# Mutating a helical minibinder against a ketosteroid isomerase-like protein

The binder covers a stretch of β-sheet and adjoining loops on a ketosteroid isomerase-like protein from *Wenzhouxiangella*. Aromatic and aliphatic side chains fill the middle of this surface, with charged residues around them. The binder has 82 residues and reaches the site with two helices.

Target sequence: MKPTAPLNSPPPSTAEVASGFIALWRAGEFRAAGEKYWAEEVVSIEPHDLSDGTAAVCCGIEAVRAKTRRWLATHGIEDLSLDGPFITGDRFAIFADLIIAHAGRRIPHSQIAIFTVRDGRIIEERHFYD

Starting binder: SESKEKILQELQLLIEDLFRLADRLQEEFNRRRRRRRRRRRRDDDDEDDEEEEDEREFRRERRELRELFIELVNRKADLENQ

Computed backbone of the complex, before any changes:
Amino acid sequence: MKPTAPLNSPPPSTAEVASGFIALWRAGEFRAAGEKYWAEEVVSIEPHDLSDGTAAVCCGIEAVRAKTRRWLATHGIEDLSLDGPFITGDRFAIFADLIIAHAGRRIPHSQIAIFTVRDGRIIEERHFYD
Amino acid sequence: SESKEKILQELQLLIEDLFRLADRLQEEFNRRRRRRRRRRRRDDDDEDDEEEEDEREFRRERRELRELFIELVNRKADLENQ
């Protein structure tokens, strides 16, 4: 659930978005992080199509929600460790190490995620992994 | 001071370059992966070894990138706090 801001409050800064977003990721609240910070027009960019057939590039909050729900329905995330946020201008980067639990297997996974912020919302997320 | 501000600006530009480098490293890795998959033939052990080498190199490049981000961002923050 998104927090309700007072009418005359400015949007959170990039640093405030970054801090709030990674706090939710550290708490395992991946859906909530997105619901709180994704812009309506968010674009999510994976390095390639996902194994469930989801396209590498998802445009718009509905597509990004669907991707996230599909992935989380079949995968677990364990032992999450995050470095960051590393902030510059309207962007921030995080480095994630985790275990992906899927189909009875536990697979180490490592990635960079880079986010672009506008008006206190994430308008782009890019993921970097093999 | 004016010197301090100039150094901070240069650090900012270097950090921004690291974001672009991340894009370039991913694009190159993806390009190599696509080329191997288009050429893939059954039971080709040499292509499996090449894939493992490319993955290891990419992971090393990502680790080095992580270290550079940490160093530059920390140095910028330290200087800002002087």

All structures, and all verdicts on whether binding rises, falls or holds, come from computation rather than measurement. Each candidate is compared with its parent, the best design so far. Residues belong to the binder unless assigned to the target.

## Candidate 1

I15->F/R66->Q alters both helices. I15 rests on target T88, while R66 forms salt bridges with target D83 and D97 and lies against target F95. The pair is expected to reduce affinity sharply. No reliable binding mode emerges, possibly because neutral glutamine cannot replace the salt bridges, though the bulkier F15 may contribute.

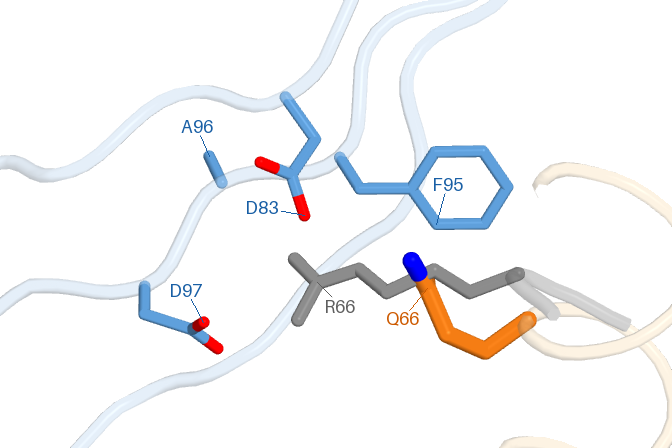
R66->Q overlaid on the parent's pose near target D83, F95 and D97, with the old side chain gray, the new one orange and target residues blue. Here and below, any dashes link polar atoms that lie close in one sampled model; a bond that most other predictions lack is treated as absent in the text.

## Candidate 2

In F19->Y/F29->H/R59->K, F19 starts out nestled among target T88, R91, F92, A93 and I114. F29 touches target D130, and R59 forms a salt bridge with it. These mutations are predicted to destabilize the complex. H29 gains a hydrogen bond to target D130, but K59 loses the bridge and Y19 loses target F92 and A93. The added hydroxyl may fit poorly there.

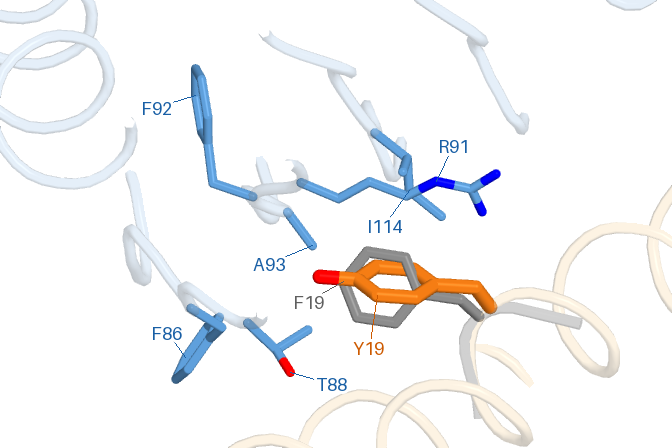
F19->Y among target T88, R91, F92, A93 and I114.

## Candidate 3

F19->S/A22->G/F69->M changes F19, the alanine against target F128, and a ring contacting target F86, A93 and F95. A large drop in affinity is expected. The binder cannot be placed with confidence, plausibly because much hydrophobic surface is gone and glycine weakens the helix.

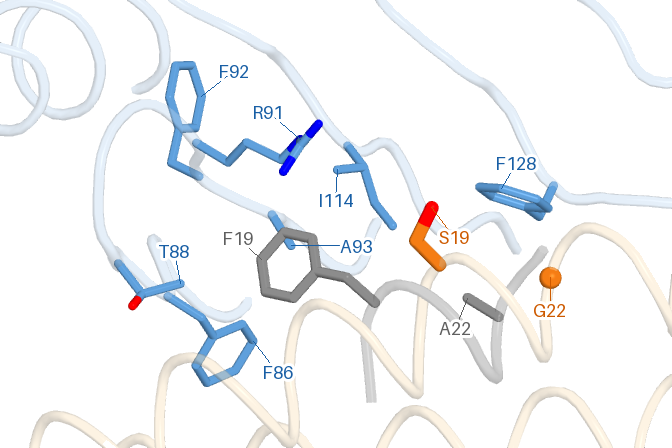
F19->S/A22->G beside target F92, A93, I114 and F128.

## Candidate 4

Q12->H/R66->F replaces a hydrogen-bond partner of target T88 and the arginine bridging target D83 and D97. The complex is predicted to be strongly destabilized, and its geometry is uncertain. Phenylalanine might suit target F95, but offers the aspartates no countercharge.

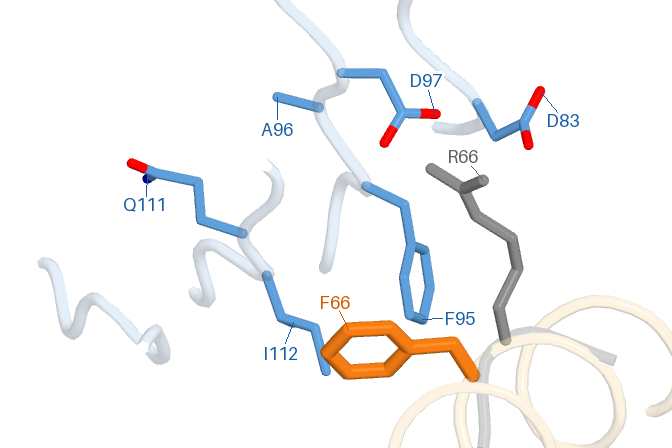
R66->F overlaid on the parent's pose near target D83, F95 and D97.

## Candidate 5

D23->R/N30->L/R59->H affects three polar contacts: D23 pairs with target R126, N30 hydrogen-bonds to the backbone of target P47, and R59 pairs with target D130. Expected affinity falls steeply. No dependable pose remains to inspect, but all three interactions are probably lost, and R23 may repel target R126.

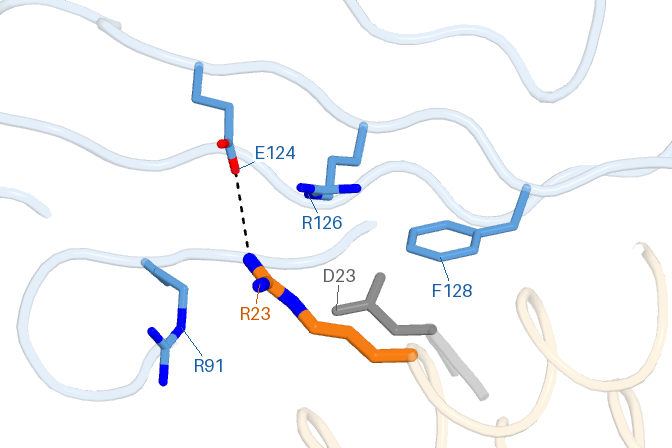
D23->R near target R91, E124, R126 and F128.

## Candidate 6

With R33->Y/E55->L/R66->N, the residues replaced lie against target H48, near the like-charged target D130, and between target D83 and D97, respectively. The combination is predicted to destabilize the complex severely, leaving no credible pose. Any relief of repulsion at position 55 may be outweighed by the loss of R66.

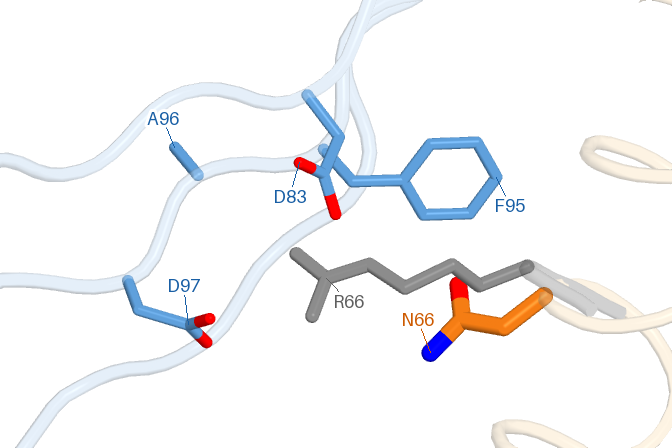
R66->N overlaid on the parent's pose near target D83, F95 and D97.

## Candidate 7

I15->L/R62->M/V73->N changes contacts with target T88 (I15) and F86 (V73). R62 lies on target I112, hydrogen-bonds to the backbone of target S110 and pairs with target D130. This candidate is expected to enhance affinity greatly and becomes the parent. L15 and N73 retain their partners, while M62 keeps only target I112. Methionine may suit that hydrophobic spot, but the contacts do not explain so large a gain or identify its source.

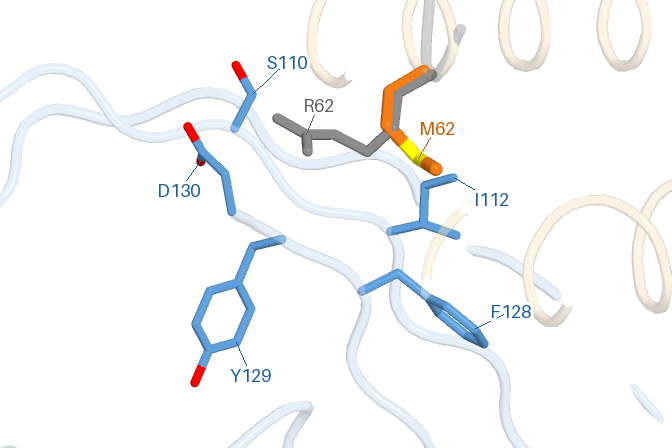
R62->M near target S110, I112 and D130.

## Candidate 8

R33->K/F58->L/M62->F replaces R33, which grazes target H48 and D130; F58, which lies on target Y129 and D130; and M62, on target I112. A less stable complex is predicted. The binder shifts, K33 pairs with target D49, and F62 contacts target F128, Y129 and D130 instead of I112. L58 has no persistent partner. The new contacts apparently fail to offset those lost.

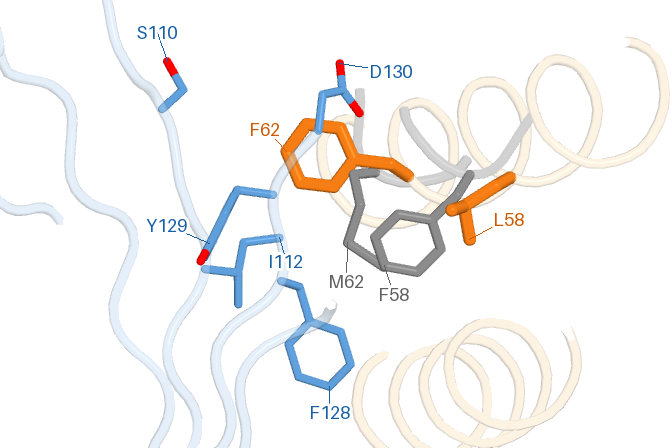
M62->F/F58->L near target I112, F128, Y129 and D130, with the parent overlaid on the new pose.

## Candidate 9

In E16->Y/D23->S/F58->L, the original residues contact target T88 (E16), R126 and F128 (D23), and Y129 and D130 (F58). The mutations are expected to reduce affinity greatly, and no trustworthy pose results. F58->L recurs from candidate 8, suggesting that the ring matters, although neither candidate isolates it.

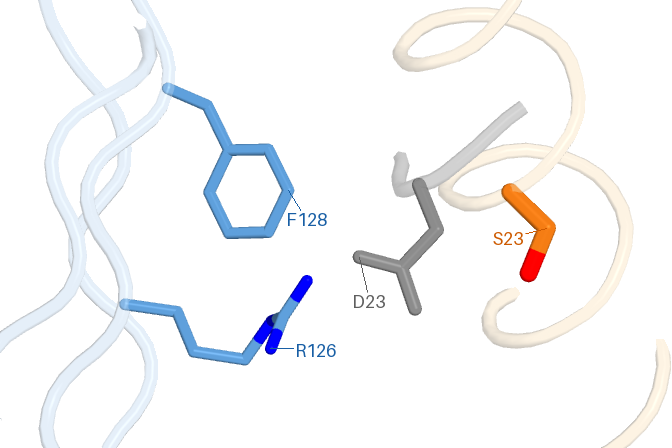
D23->S overlaid on the parent's pose beside target R126 and F128.

## Candidate 10

E16->A/D23->S/E55->K replaces three acids: one on target T88, one paired with target R126, and one near target D130. The set is predicted to stabilize the complex and is carried forward. A16 and S23 make only glancing contacts, while K55 rests against target D130. Removing like-charge repulsion may account for the gain. The salt bridge at position 23 appears dispensable, so D23->S alone is unlikely to explain candidate 9.

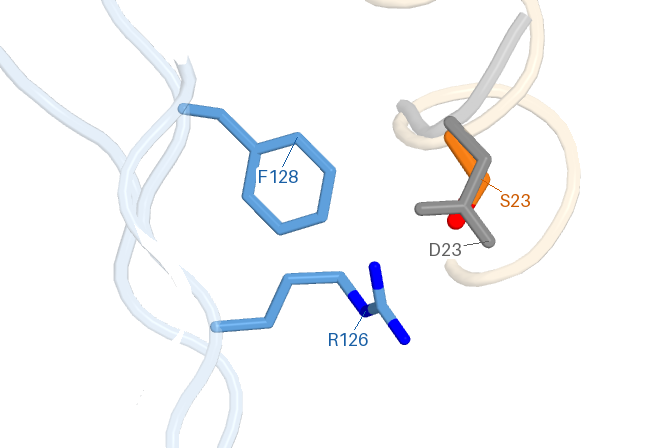
D23->S beside target R126 and F128.

## Candidate 11

F19->Y/K55->Y puts tyrosines in place of the ring reaching target F92 and A93 and the lysine touching target D130. Lower affinity is expected. Y55 keeps its contact, while Y19 hydrogen-bonds to target E124 and touches target R126 but leaves target T88, F92 and A93. As in candidate 2, the hydroxyl may draw the ring from its seat. Losing the charge at position 55 could also matter.

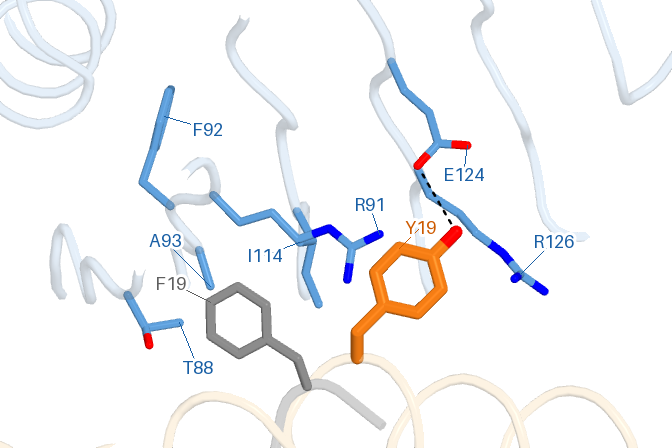
F19->Y near target F92, A93, E124 and R126.

## Candidate 12

A22->M/R66->I enlarges the alanine on target F128 and removes the arginine pairing with target D83 and D97. The prediction is a greatly destabilized complex, with no well-defined binding mode. Charge loss at position 66 is again a likely factor, perhaps alongside crowding by M22.

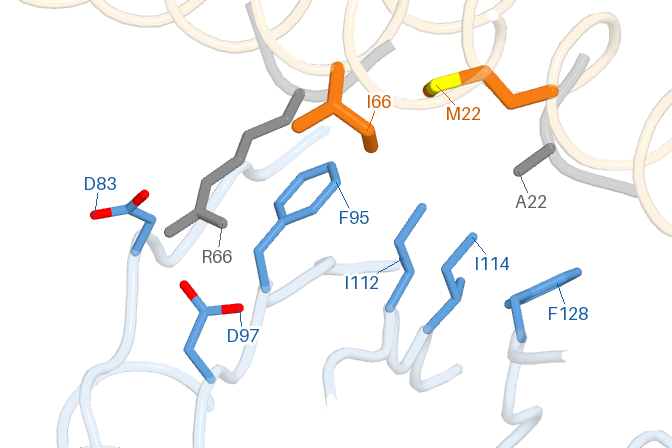
R66->I/A22->M overlaid on the parent's pose near target D83, F95, D97 and F128.

## Candidate 13

For A22->W/R33->L/L65->G, A22 initially touches target F128, R33 skims target H48, and L65 skims target F95 and I112. This combination is expected to reduce affinity. W22 reaches target F95, I112, I114 and F128, but L33 and G65 make no lasting contact, and F19 and F69 lose target F92 and A93, respectively. Tryptophan may displace its neighbors, and glycine may loosen the second helix.

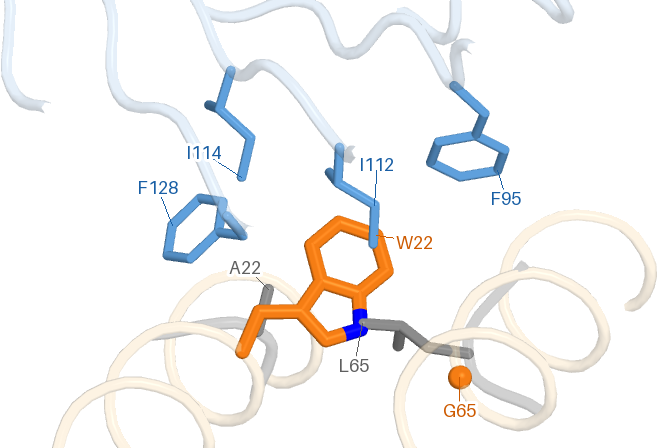
A22->W/L65->G beside target F95, I112, I114 and F128.

## Candidate 14

Q12->N/R39->A/N73->S shortens Q12, which touches target T88 and shares a backbone hydrogen bond with it; R39, which has no regular partner; and N73, on target F86. Predicted affinity is essentially unchanged, and the parent stays. N12 keeps the hydrogen bond and S73 still meets target F86, suggesting tolerance for smaller polar residues.

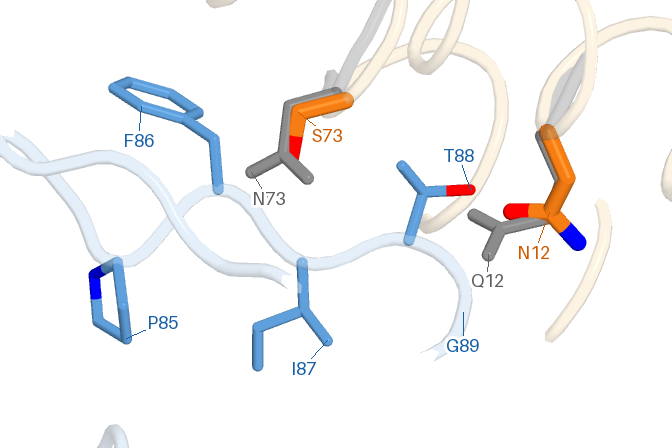
Q12->N/N73->S near target F86 and T88.

## Candidate 15

D49->A/F69->I changes a binder aspartate without steady target contact and the ring on target F86, A93 and F95. The pair is expected to enhance affinity, making this the new parent. I69 retains target F86 and F95, L65 and R66 gain target I112, and I70 gains target F95, although R66 loses its bridge to target D83. The smaller side chain may let the helix settle against the sheet, but an indirect effect of A49 cannot be excluded.

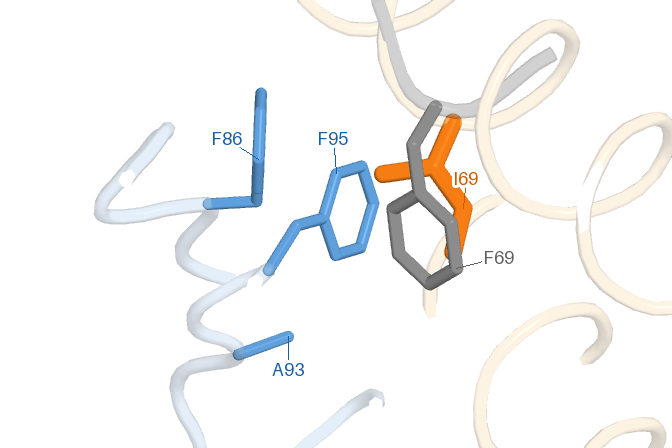
F69->I beside target F86, A93 and F95.

## Candidate 16

E47->A/I70->R replaces a glutamate with no consistent partner and an isoleucine on target F86 and F95. The complex is predicted to be about as stable as the parent, which is retained. R70 preserves both contacts and pairs with target D83, while R66 gains hydrogen bonds to the backbone of target A96 and Q111. The cost of shedding water may cancel these polar gains.

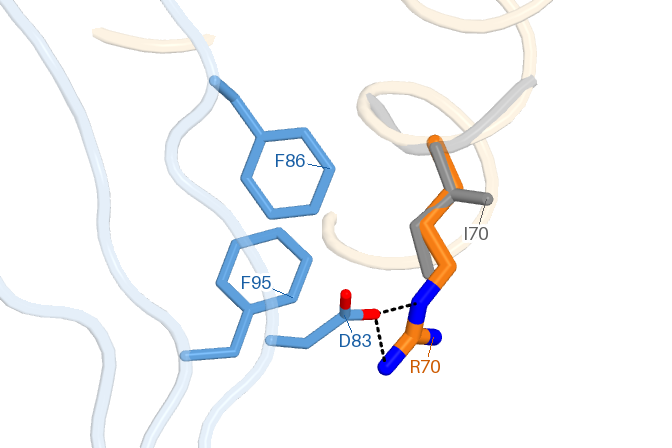
I70->R near target D83, F86 and F95.

## Candidate 17

Q12->N/R39->A/L72->A shortens the glutamine at target T88 and two residues lacking sustained target contact. No appreciable change in affinity is expected, so the parent stands. N12 keeps the backbone hydrogen bond, and R66 gains the same bonds as in candidate 16. The trimmed atoms probably contribute little.

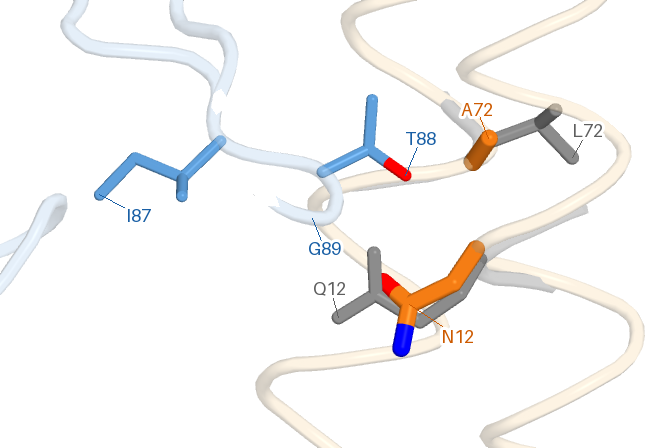
Q12->N/L72->A near target I87, T88 and G89.

## Candidate 18

N30->D/R66->D/I69->M alters the hydrogen-bond donor to the backbone of target P47, the arginine paired with target D97, and the isoleucine on target F86 and F95. Strong destabilization is predicted, and the binder has no reliable placement. D66 would likely repel target D97, while D30 lacks a side-chain donor.

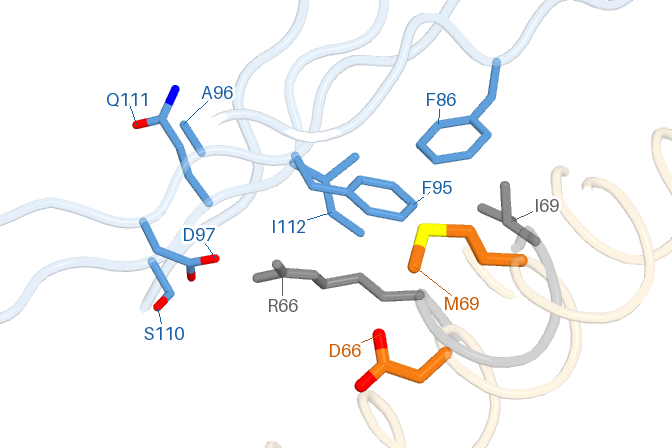
R66->D/I69->M overlaid on the parent's pose near target F86, F95 and D97.

## Final design

Candidate 15 is the best overall, with a confidently modelled interface and much higher predicted affinity than the start. It carries I15->L/E16->A/D23->S/D49->A/E55->K/R62->M/F69->I/V73->N.

Final binder: SESKEKILQELQLLLADLFRLASRLQEEFNRRRRRRRRRRRRDDDDEDAEEEEDKREFRREMRELRELIIELNNRKADLENQ

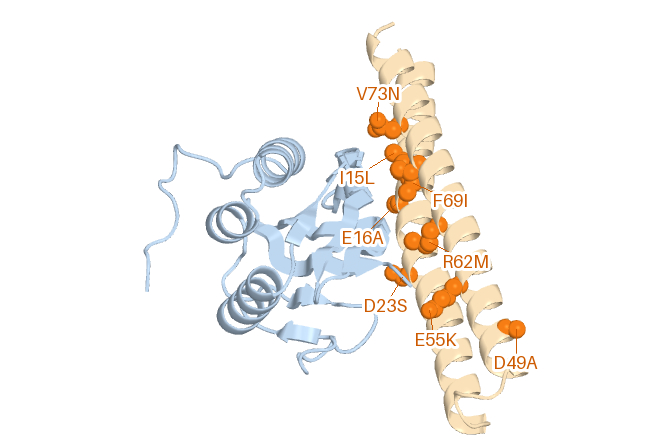
The final complex, with the target pale blue, the binder pale orange and side chains that differ from the start as orange spheres.

## What the predictions favor on this target

The predictions favor hydrophobic side chains of fitting size across the sheet. On the first helix, these are L15 at target T88, F19 reaching target F92, A93 and I114, and a small A22 at target F128. On the second, M62 and L65 cover target I112, I69 and I70 cover target F86 and F95, and the F58 ring lies on target Y129 and D130.

Positive charge is favored near the target's aspartates: R66 at D97, and R59 and K55 at D130. All five replacements of R66 bring large predicted losses, although each comes with other mutations. Q26 and N30 supply hydrogen bonds to the backbone of target Y129 and P47, while positions 12 and 73 accept smaller polar residues.

The predictions argue against losing R66, tyrosine or serine at 19, bulk at 22, leucine at 58, glycine within the helices and acids facing target aspartates, with the caveat that none is tested alone. Extra salt bridges do not reliably improve predicted affinity, and all three predicted gains come while giving one up.